The starting design is an antibody Fv that sits across a strand, a loop and the neighbouring helices of a bacterial antibiotic biosynthesis monooxygenase.

Target sequence: MSKTAVIAKIVAAPGRRDEAVSVLEKLFSAVSEEPGTEQYILHTDTRDEDTIWMYELYTDDEALAVHSSSETMAIVFGEIGPLLGAAPELIVLEAKRAKATDV

Starting design: VH: QVQLVESGPGRVKPSQTLSLTCTVSGDSIDGYSDYLNWIRQPAGKELEWIGRIIIGFGPLYNPSLKSRVTISVDRSKNEFSLTLNSVTAADTAVYFCGRDRQSLKDDYWGQGTLVTVSS VL: AIQMTQSPSTLSASVGDRVTITCRASQDINNNLAWYQQKPGKAPKLLIYDASTLYSGVPTRFSGSGSGTEFTLTISSLQPDDFASYYCQQYGVYVTFGRGTKVEIK

Computed backbone of the complex, before any changes:
């Protein structure tokens, strides 16, 4: 079975991207306890100063469901809402091939 | 064709919890790009968005209601739910569930269910 | 929160009339504006999204215009099926509706 990947676009309100990054960084302690969350990478867009990109890799759809239903996700979303400039967008992908990479 | 149907009790006593379920048929909601919404409308009044949940991301709630609201998903049943705590008569409304694929693509609404808060 | 001021609240019109409904946002919402039609006892139906894009299956007599803070829904020639309530909606991070416009037979 192919692994499940997610690309998320998170747009901060003008001038609020660093604050949004700080709030999203709170997820990483919980994610480190999720064996089914195999990669979790927070990016800032190099051209659009308001945009954050997440790349996420999960063992399967159930692992994604475990991550998305966690208490930490609920807390972080309660904190990030006021910092957003647009509704988050997600693209769900089937991972077909990869070369392992440290980041 | 996609259909959304709200279900739950038509009457709730003050201070109790309102719970509703939206059952989706004709398509799967286990796709991770769906916006799953709850909206309500008191009789003769404006529509009020309660919140949404984005599968794979999480919930966003109307700030005026967020202290009392929970939206959750049961992907195995193709359903999503609304919980509203500590209800009063002001929560009497028709409650609609809605689904779109981000930016109102494939916008679908349930037919609505009346919930009356009374003793 | 973004507030939507919709006018008029009630509009009396005859079949064949050109009808114009306006909606003003309390801050710039770019083109994140939708128009819905609602008949009594029914769920709202999407007419226009992205301020001016006609939703699939909606008659071409409906059109939307505007950007930023000022938006307009126009029905070029009112038909019997168009007597209903109309709502604007902004759909950014949070969602806010206008108070609605009831279009009634004169």
């Amino acid at each position: 079975m192919s692994k499940t990947a997610v690309i998320a676009k998170i747009v901060a309100a003008p001038g609020r991207r660093d604050e949004a990054v700080s709030v999203l960084e709170k997820l990483f302690s919980a994610v480190s306890e999720e064996p089914g969350t195999e990669q979790y990478i927070l990016h800032t867009d190099t051209r659009d100063e308001d945009t954050i990109w997440m790349y996420e890799l999960y063992t399967d759809d159930e692992a994604l469901a475990v991550h998305s239903s966690s208490e930490t996700m609920a807390i972080v979303f309660g904190e990030i809402g006021p910092l957003l400039g647009a509704a988050p967008e997600l693209i769900v992908l089937e991972a077909k091939r990869a070369k392992a990479t440290d980041v | 064709q996609v259909q959304l149907v709200e279900s739950g009790p038509g009457r709730v006593k003050p201070s109790q919890t309102l719970s509703l379920t939206c059952t989706v048929s004709g398509d799967s909601i286990d796709g991770y790009s769906d916006y799953l919404n709850w909206i309500r409308q008191p009789a003769g009044k404006e529509l009020e968005w309660i919140g949404r949940i984005i599968i794979g991301f999480g919930p966003l709630y109307n700030p005026s209601l967020k202290s009392r609201v929970t939206i959750s998903v049961d992907r195995s049943k193709n359903e999503f739910s609304l919980t509203l705590n500590s209800v009063t008569a002001a929560d009497t409304a028709v409650y609609f569930c809605g689904r779109d694929r981000q930016s109102l693509k494939d916008d679908y609404w349930g037919q609505g269910t009346l919930v009356t808060v009374s003793s | 929160a973004i507030q939507m001021t919709q006018s008029p609240s009630t509009l009396s019109a005859s079949v064949g009339d050109r009808v114009t409904i306006t909606c003003r946002a309390s801050q710039d919402i770019n083109n994140n504006l939708a128009w819905y039609q609602q008949k009594p006892g029914k769920a709202p139906k999407l007419l226009i999204y992205d301020a001016s894009t006609l939703y699939s299956g909606v008659p071409t007599r409906f059109s939307g215009s505007g950007s930023g803070t000022e938006f307009t829904l126009t029905i070029s020639s009112l038909q019997p099926d168009d007597f209903a309530s109309y709502y604007c909606q902004q759909y950014g991070v949070y969602v806010t509706f206008g108070r609605g416009t009831k279009v009634e037979i004169k």

All structures and binding changes here are computed, not measured. Numbering runs sequentially along each chain, and heavy or light marks an antibody residue.

Heavy Phe57, in CDR-H2, lies in a hydrophobic patch formed by target Ala8, Ile10, Phe77, Pro88 and Leu90, while heavy Tyr32 rests on target Leu64 and Val92. Heavy Tyr35, Gln102 and Arg75 hydrogen-bond to the target backbone at Pro88, Leu90 and Asp61, respectively. In CDR-L3, light Val93 covers the target loop from Leu84 to Ala86, and light Tyr94 meets target Gly81.

The first mutant, heavy Tyr32Ile/Tyr35Ile/Gly56Val, is predicted to bind far less avidly than its parent, the starting design. It removes two contacting rings, including the one that hydrogen-bonds to target Pro88, and adds bulk where glycine skims the target's helices. No reliable pose emerges, so the damage cannot be traced to one change.

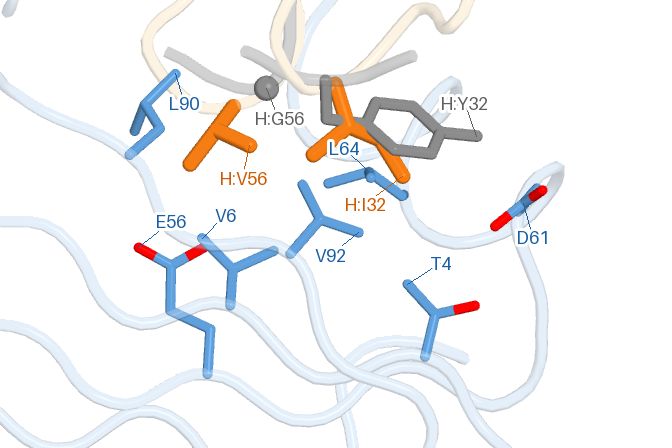
Heavy Gly56Val and Tyr32Ile near target Leu64, Leu90 and Val92, with old side chains gray, new ones orange and target residues blue. In every panel, a dashed line is a polar contact in that particular model; the text follows the consensus of the predictions, so the two can differ.

Set against the parent, heavy Tyr35Trp with light Tyr94Asn shows inferior predicted binding. Tryptophan still lies against target Ala87 but loses the hydrogen bond to Pro88, and the short asparagine gives up target Gly81. Either loss could account for the result.

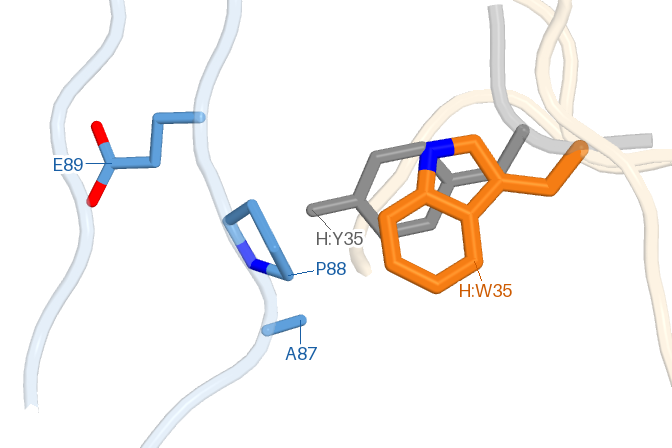
Heavy Tyr35Trp beside target Ala87, Pro88 and Glu89.

Heavy Tyr35Arg/Ile55Trp is modelled as a weaker binder than the parent. Arginine only grazes target Ala87 and, although it can donate hydrogen bonds, does not reproduce tyrosine's bond to Pro88. Tryptophan makes no more of target Leu90 than isoleucine does, so its extra surface seems to offer no compensation.

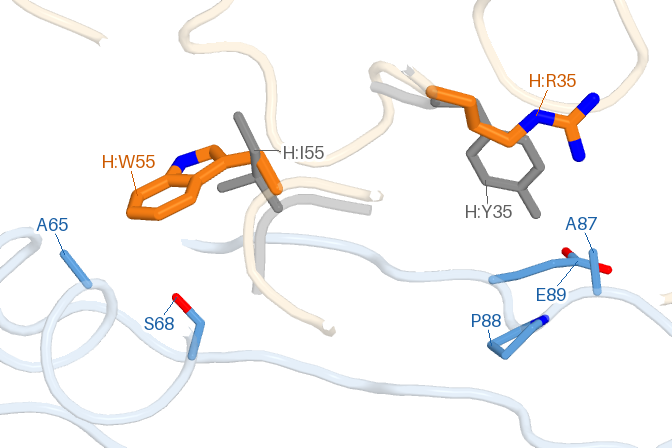
Heavy Tyr35Arg and Ile55Trp with target Ala65, Ser68, Ala87 and Pro88.

With heavy Phe57Trp/Pro59Ile and light Tyr94Gln, the interaction is expected to be disfavoured. Tryptophan reaches the same hydrophobic residues as phenylalanine, and isoleucine stays at the margin of target Phe77. Glutamine loses target Gly81, and light Val93 comes off target Gly85 and Ala86. New contacts from CDR-L1, including hydrogen bonds to the backbone of target Pro82 and Gly85, apparently do not make up the difference.

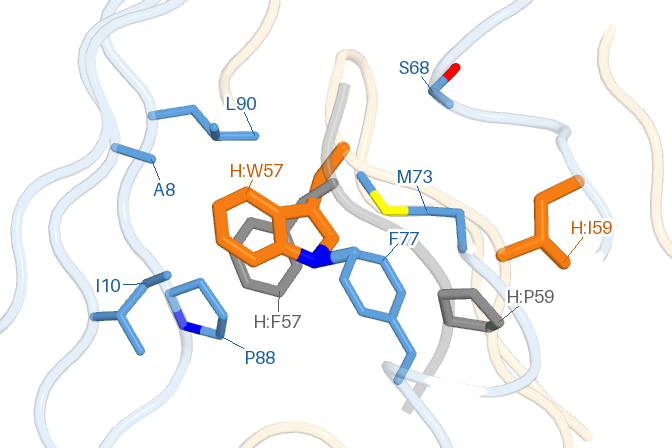
Heavy Phe57Trp and Pro59Ile among target Ala8, Ile10, Phe77, Pro88 and Leu90.

Under heavy Tyr32Phe/Gly56Ser with light Val93Tyr, predicted affinity drops sharply. The complex has no dependable pose to inspect. Phenylalanine retains the ring that lies on target Leu64 and Val92 in the parent, so crowding at heavy 56 or light 93 is a tempting explanation, though the missing hydroxyl could also matter.

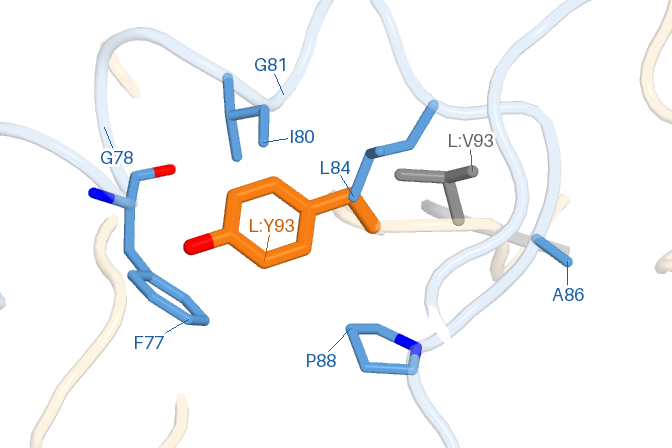
Light Val93Tyr near target Gly81, Leu84 and Ala86.

The mutant carrying heavy Phe57Ile/Gln102Gly is expected to bind less avidly than the parent. Isoleucine keeps target Phe77, Pro88 and Leu90 and adds Met73, but no longer reaches Ala8 or Ile10. Glycine forfeits both the packing against target Glu89 and the hydrogen bond to Leu90, probably loosening the hold on the strand.

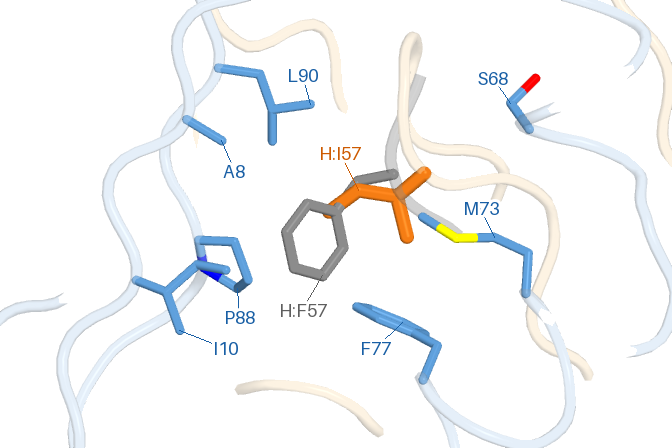
Heavy Phe57Ile with target Ala8, Ile10, Met73, Phe77 and Leu90.

Compared with the parent, heavy Tyr35Phe/Gly58Asn with light Tyr94Trp has far inferior computed binding. It cannot be placed on the target with confidence. Phenylalanine lacks the hydroxyl for bonding to target Pro88, while the other changes add bulk near target Phe77 and Gly81; any of these might contribute.

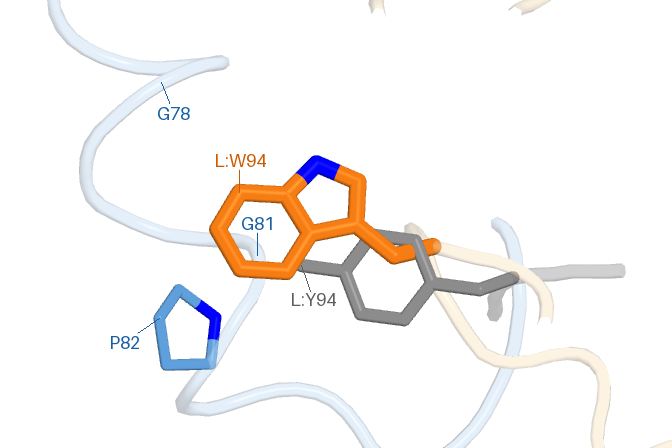
Light Tyr94Trp beside target Gly78, Gly81 and Pro82.

Heavy Gly58Thr with light Tyr94Asn is predicted to be a much weaker binder, with no trustworthy pose. The same light change appears in the second mutant, which keeps a pose and suffers less. That casts suspicion on threonine, whose branched side chain may not fit where glycine passes target Phe77.

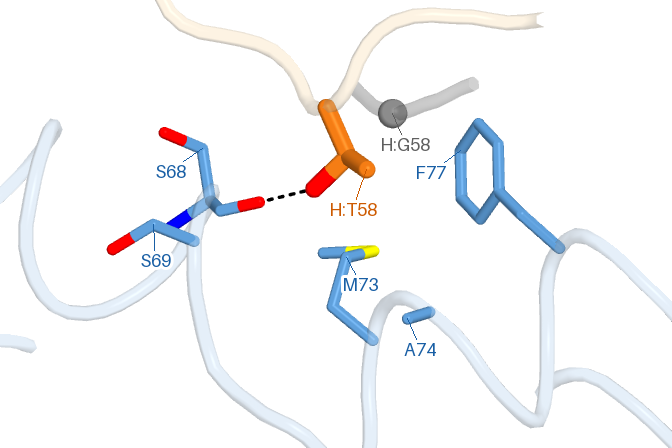
Heavy Gly58Thr near target Met73, Ala74 and Phe77.

With heavy Tyr32Asp/Gly58Arg/Leu60Pro, the modelled interaction is strongly disfavoured. The pose is uncertain, leaving only chemistry to go on. Aspartate puts a charge where a ring meets target Leu64 and Val92, and trading away a glycine while adding a proline could distort CDR-H2 beside target Phe77.

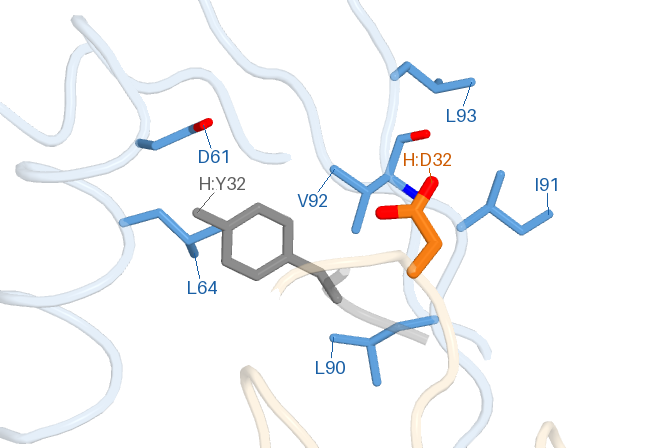
Heavy Tyr32Asp, laid onto the parent's pose, near target Asp61, Leu64 and Val92.

Under heavy Ile54Arg with light Gly92Met, computed affinity goes down. Arginine trades packing on target Pro88 for a hydrogen bond to the Leu90 backbone, methionine makes a main-chain hydrogen bond with target Ala87, and heavy Tyr35 slips off that alanine. The cost of bringing a charge against this nonpolar surface may outweigh the new bonds.

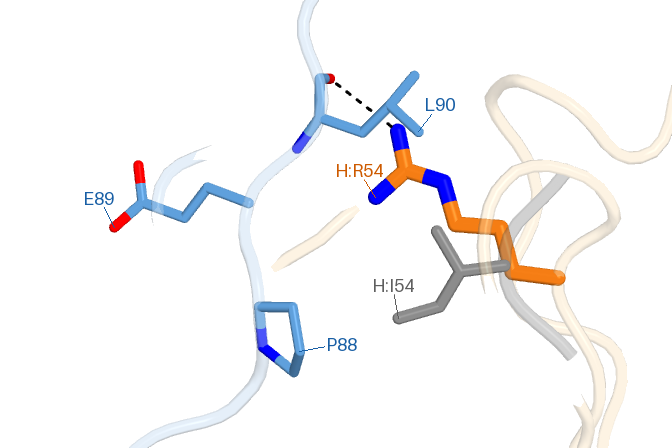
Heavy Ile54Arg beside target Pro88, Glu89 and Leu90.

The mutant with heavy Ile54Leu and light Gly92Gln is predicted to bind more avidly, and becomes the parent. The packing at heavy 54 moves from target Pro88 to Leu90, and heavy Tyr32 gains a hydrogen bond to the backbone of target Asp61. As in the previous mutant, light 92 pairs its main chain with target Ala87 while heavy Tyr35 loses its packing there. That bond alone therefore cannot explain the gain; keeping heavy 54 hydrophobic, or the glutamine side chain itself, may make the difference.

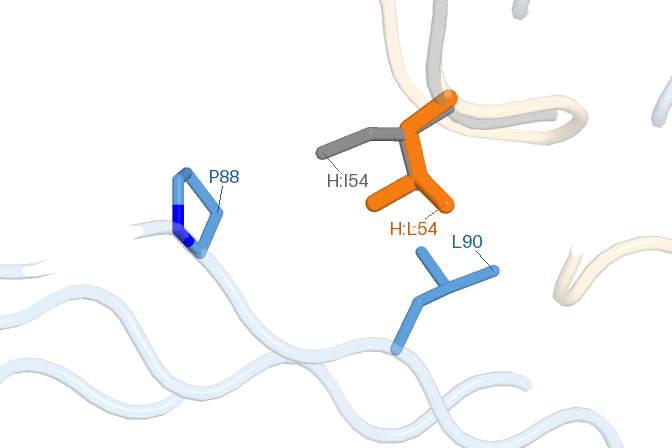
Heavy Ile54Leu with target Pro88 and Leu90.

Against this new parent, heavy Gly58Trp with light Tyr94Gln shows far inferior predicted binding. Tryptophan does lie against target Met73 and Phe77, but the pose shifts: heavy Phe57 leaves target Ile10, and heavy Tyr32 loses its bond to target Asp61. Glutamine also drops the packing and hydrogen bond that tyrosine now makes at target Gly81. The large ring seems to win its contacts by displacing others.

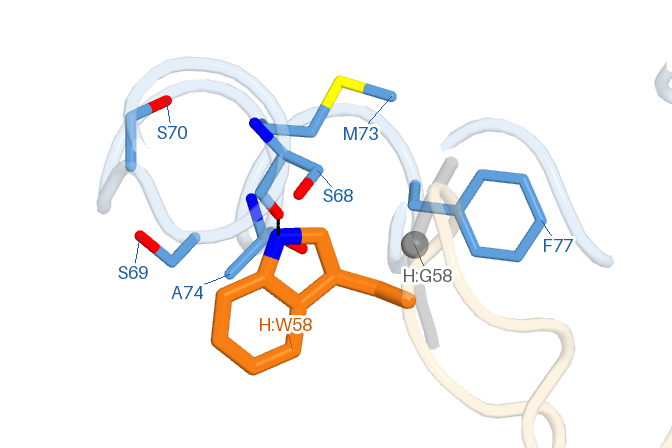
Heavy Gly58Trp near target Ser68, Met73, Ala74 and Phe77.

Heavy Ser33Gly/Phe57Ser/Leu60Phe is modelled as a much stronger binder and is carried forward as the parent. Serine keeps only target Leu90 from the old hydrophobic patch, but heavy Phe60 settles against target Phe77, Gly81, Leu84 and Pro88, where leucine made only glancing contact. Light Gln92 takes over target Gly85 from light Val93, heavy Tyr32 loses its bond to target Asp61, and heavy 33 remains peripheral. In effect the aromatic anchor moves to span the target's helix and loop, a plausible source of the gain, although no change is tested alone.

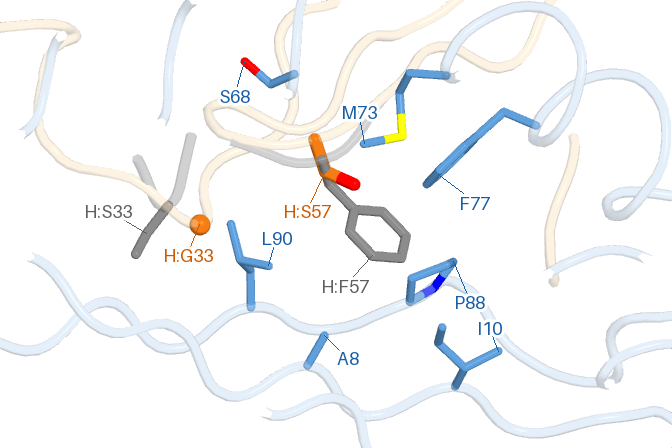
Heavy Phe57Ser and Ser33Gly with target Phe77, Pro88 and Leu90.

With heavy Tyr35Ile/Ser57Thr, the interaction is predicted to be disfavoured. In the current parent, heavy Tyr35 both rests on target Ala87 and bonds to Pro88; isoleucine does neither. Threonine picks up target Phe77, but heavy Pro59 loses that same residue and heavy Leu54 loses target Pro88, so the added methyl seems to buy little.

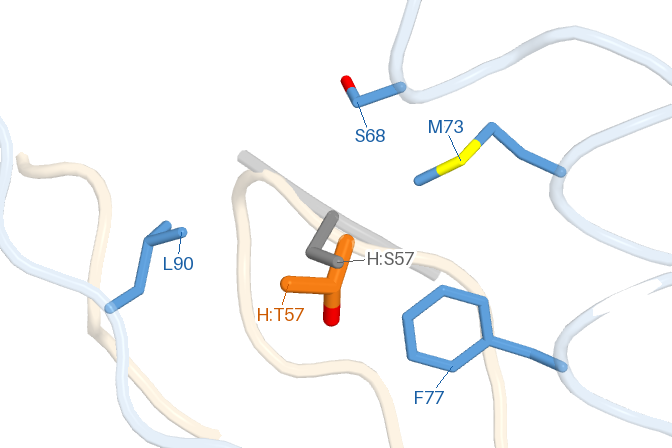
Heavy Ser57Thr among target Ser68, Met73, Phe77 and Leu90.

Under heavy Gly58Tyr/Phe60Glu, expected affinity falls steeply, and no convincing pose remains. Glutamate replaces the ring between target Phe77, Leu84 and Pro88 with a carboxylate that would be costly to bury there. Tyrosine may add to the trouble by crowding the target helix.

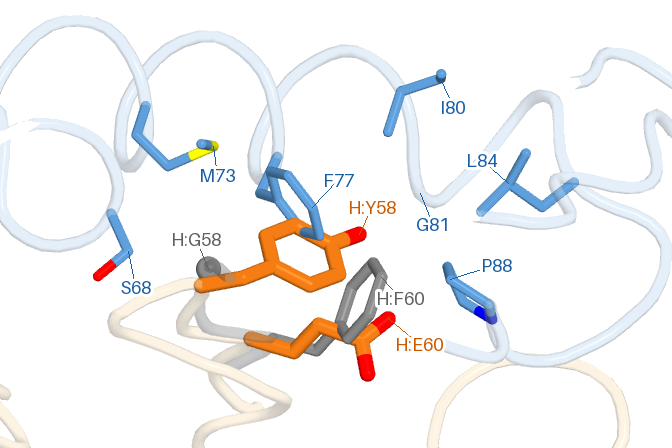
Heavy Phe60Glu and Gly58Tyr, laid onto the parent's pose, near target Met73, Phe77, Leu84 and Pro88.

The heavy Ile55Val/Arg101Ser mutant is expected to bind more avidly and takes over as the parent. Valine, like isoleucine, only brushes target Leu90, and neither residue at heavy 101 makes a lasting contact. Light Gln92 gains a hydrogen bond to the backbone of target Gly85, so the effect may be indirect; contacts at the changed positions do not explain it.

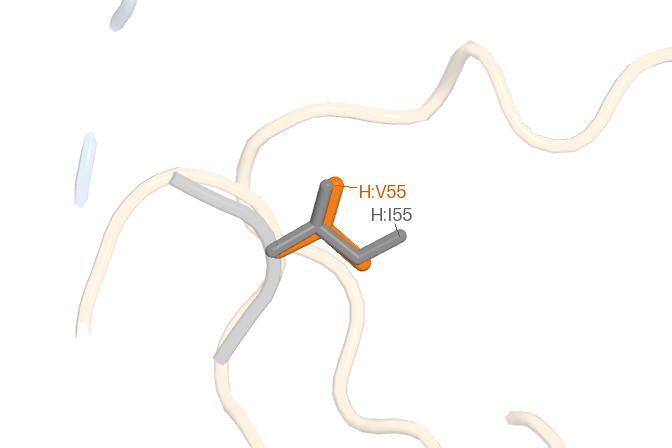
Heavy Ile55Val, with no target residue close enough to be drawn.

Relative to that parent, heavy Ser57Met/Phe60Leu has inferior modelled binding. Methionine refills much of the original patch, reaching target Ala8, Phe77 and Pro88 as well as Leu90, but leucine keeps only Phe77 of the ring's partners. Heavy Tyr35, Leu54 and Pro59 each lose packing, while heavy Tyr32 and Lys66 gain bonds to the target backbone. Hydrophobic bulk appears more useful at heavy 60 than at heavy 57.

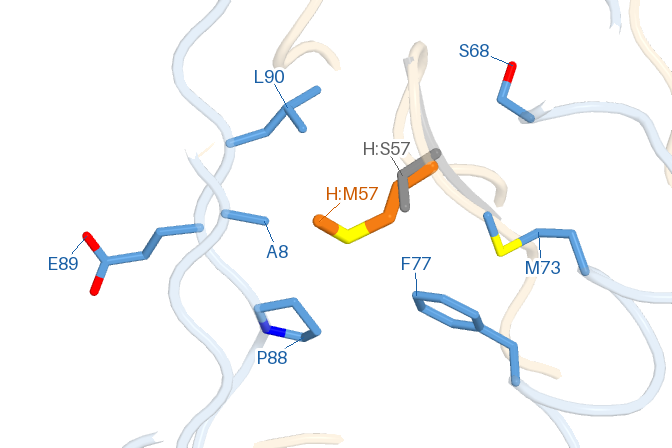
Heavy Ser57Met among target Ala8, Phe77, Pro88 and Leu90.

Heavy Tyr32Trp/Leu54Val is predicted to be a far weaker binder than the parent. Tryptophan retains target Leu64 and Val92 and adds Asp61, while the shorter valine keeps target Leu90 but loses Pro88. Heavy Ser57 also leaves target Leu90, and heavy Pro59 leaves target Ala74 and Phe77, suggesting that one or both changes unseat CDR-H2.

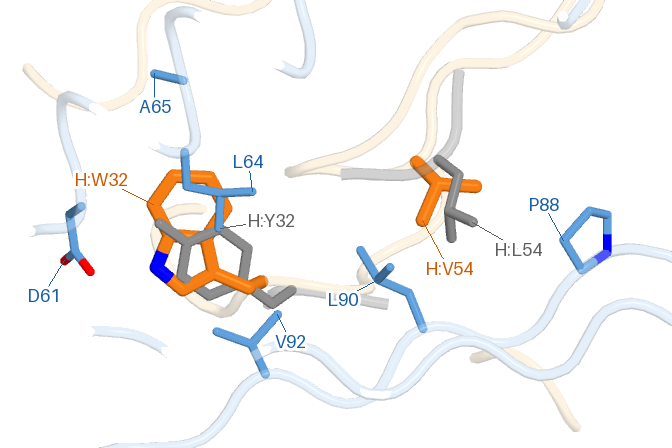
Heavy Tyr32Trp and Leu54Val with target Asp61, Leu64, Pro88, Leu90 and Val92.

The best design overall carries heavy Ser33Gly/Ile54Leu/Ile55Val/Phe57Ser/Leu60Phe/Arg101Ser and light Gly92Gln. Its interface is confidently modelled, and it is predicted to bind far better than the starting design.

Final design: VH: QVQLVESGPGRVKPSQTLSLTCTVSGDSIDGYGDYLNWIRQPAGKELEWIGRILVGSGPFYNPSLKSRVTISVDRSKNEFSLTLNSVTAADTAVYFCGRDSQSLKDDYWGQGTLVTVSS VL: AIQMTQSPSTLSASVGDRVTITCRASQDINNNLAWYQQKPGKAPKLLIYDASTLYSGVPTRFSGSGSGTEFTLTISSLQPDDFASYYCQQYQVYVTFGRGTKVEIK

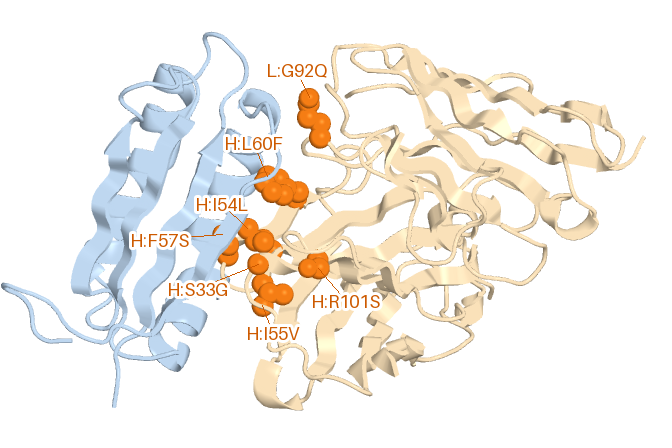
The whole final complex, with the target pale blue, the binder pale orange and side chains that differ from the start as orange spheres.

For this target, the predictions favour hydrophobic cover over Phe77, Leu84, Pro88 and Leu90, surrounded by hydrogen bonds to exposed backbone. Phenylalanine at heavy 60 and leucine at heavy 54 supply much of that cover, helped by heavy Pro59; with that ring in place, a small serine suits heavy 57. Tyrosine is preferred at heavy 32, over target Leu64 and Val92, and at heavy 35, where it bonds to target Pro88. Glutamines at heavy 102 and light 92 hold the backbone of the target's strand and loop, light Val93 and Tyr94 close over target Gly81, and heavy Arg75 forms a salt bridge with target Asp61.

The predictions argue against charge at heavy 54 or 60, against replacing the contacting tyrosines, and against side chains at heavy Gly56 or Gly58, where every substitution accompanies a large loss. Because the changes always come in combination, these preferences are inferences. They suggest judging a new contact by whether the surrounding interface survives it.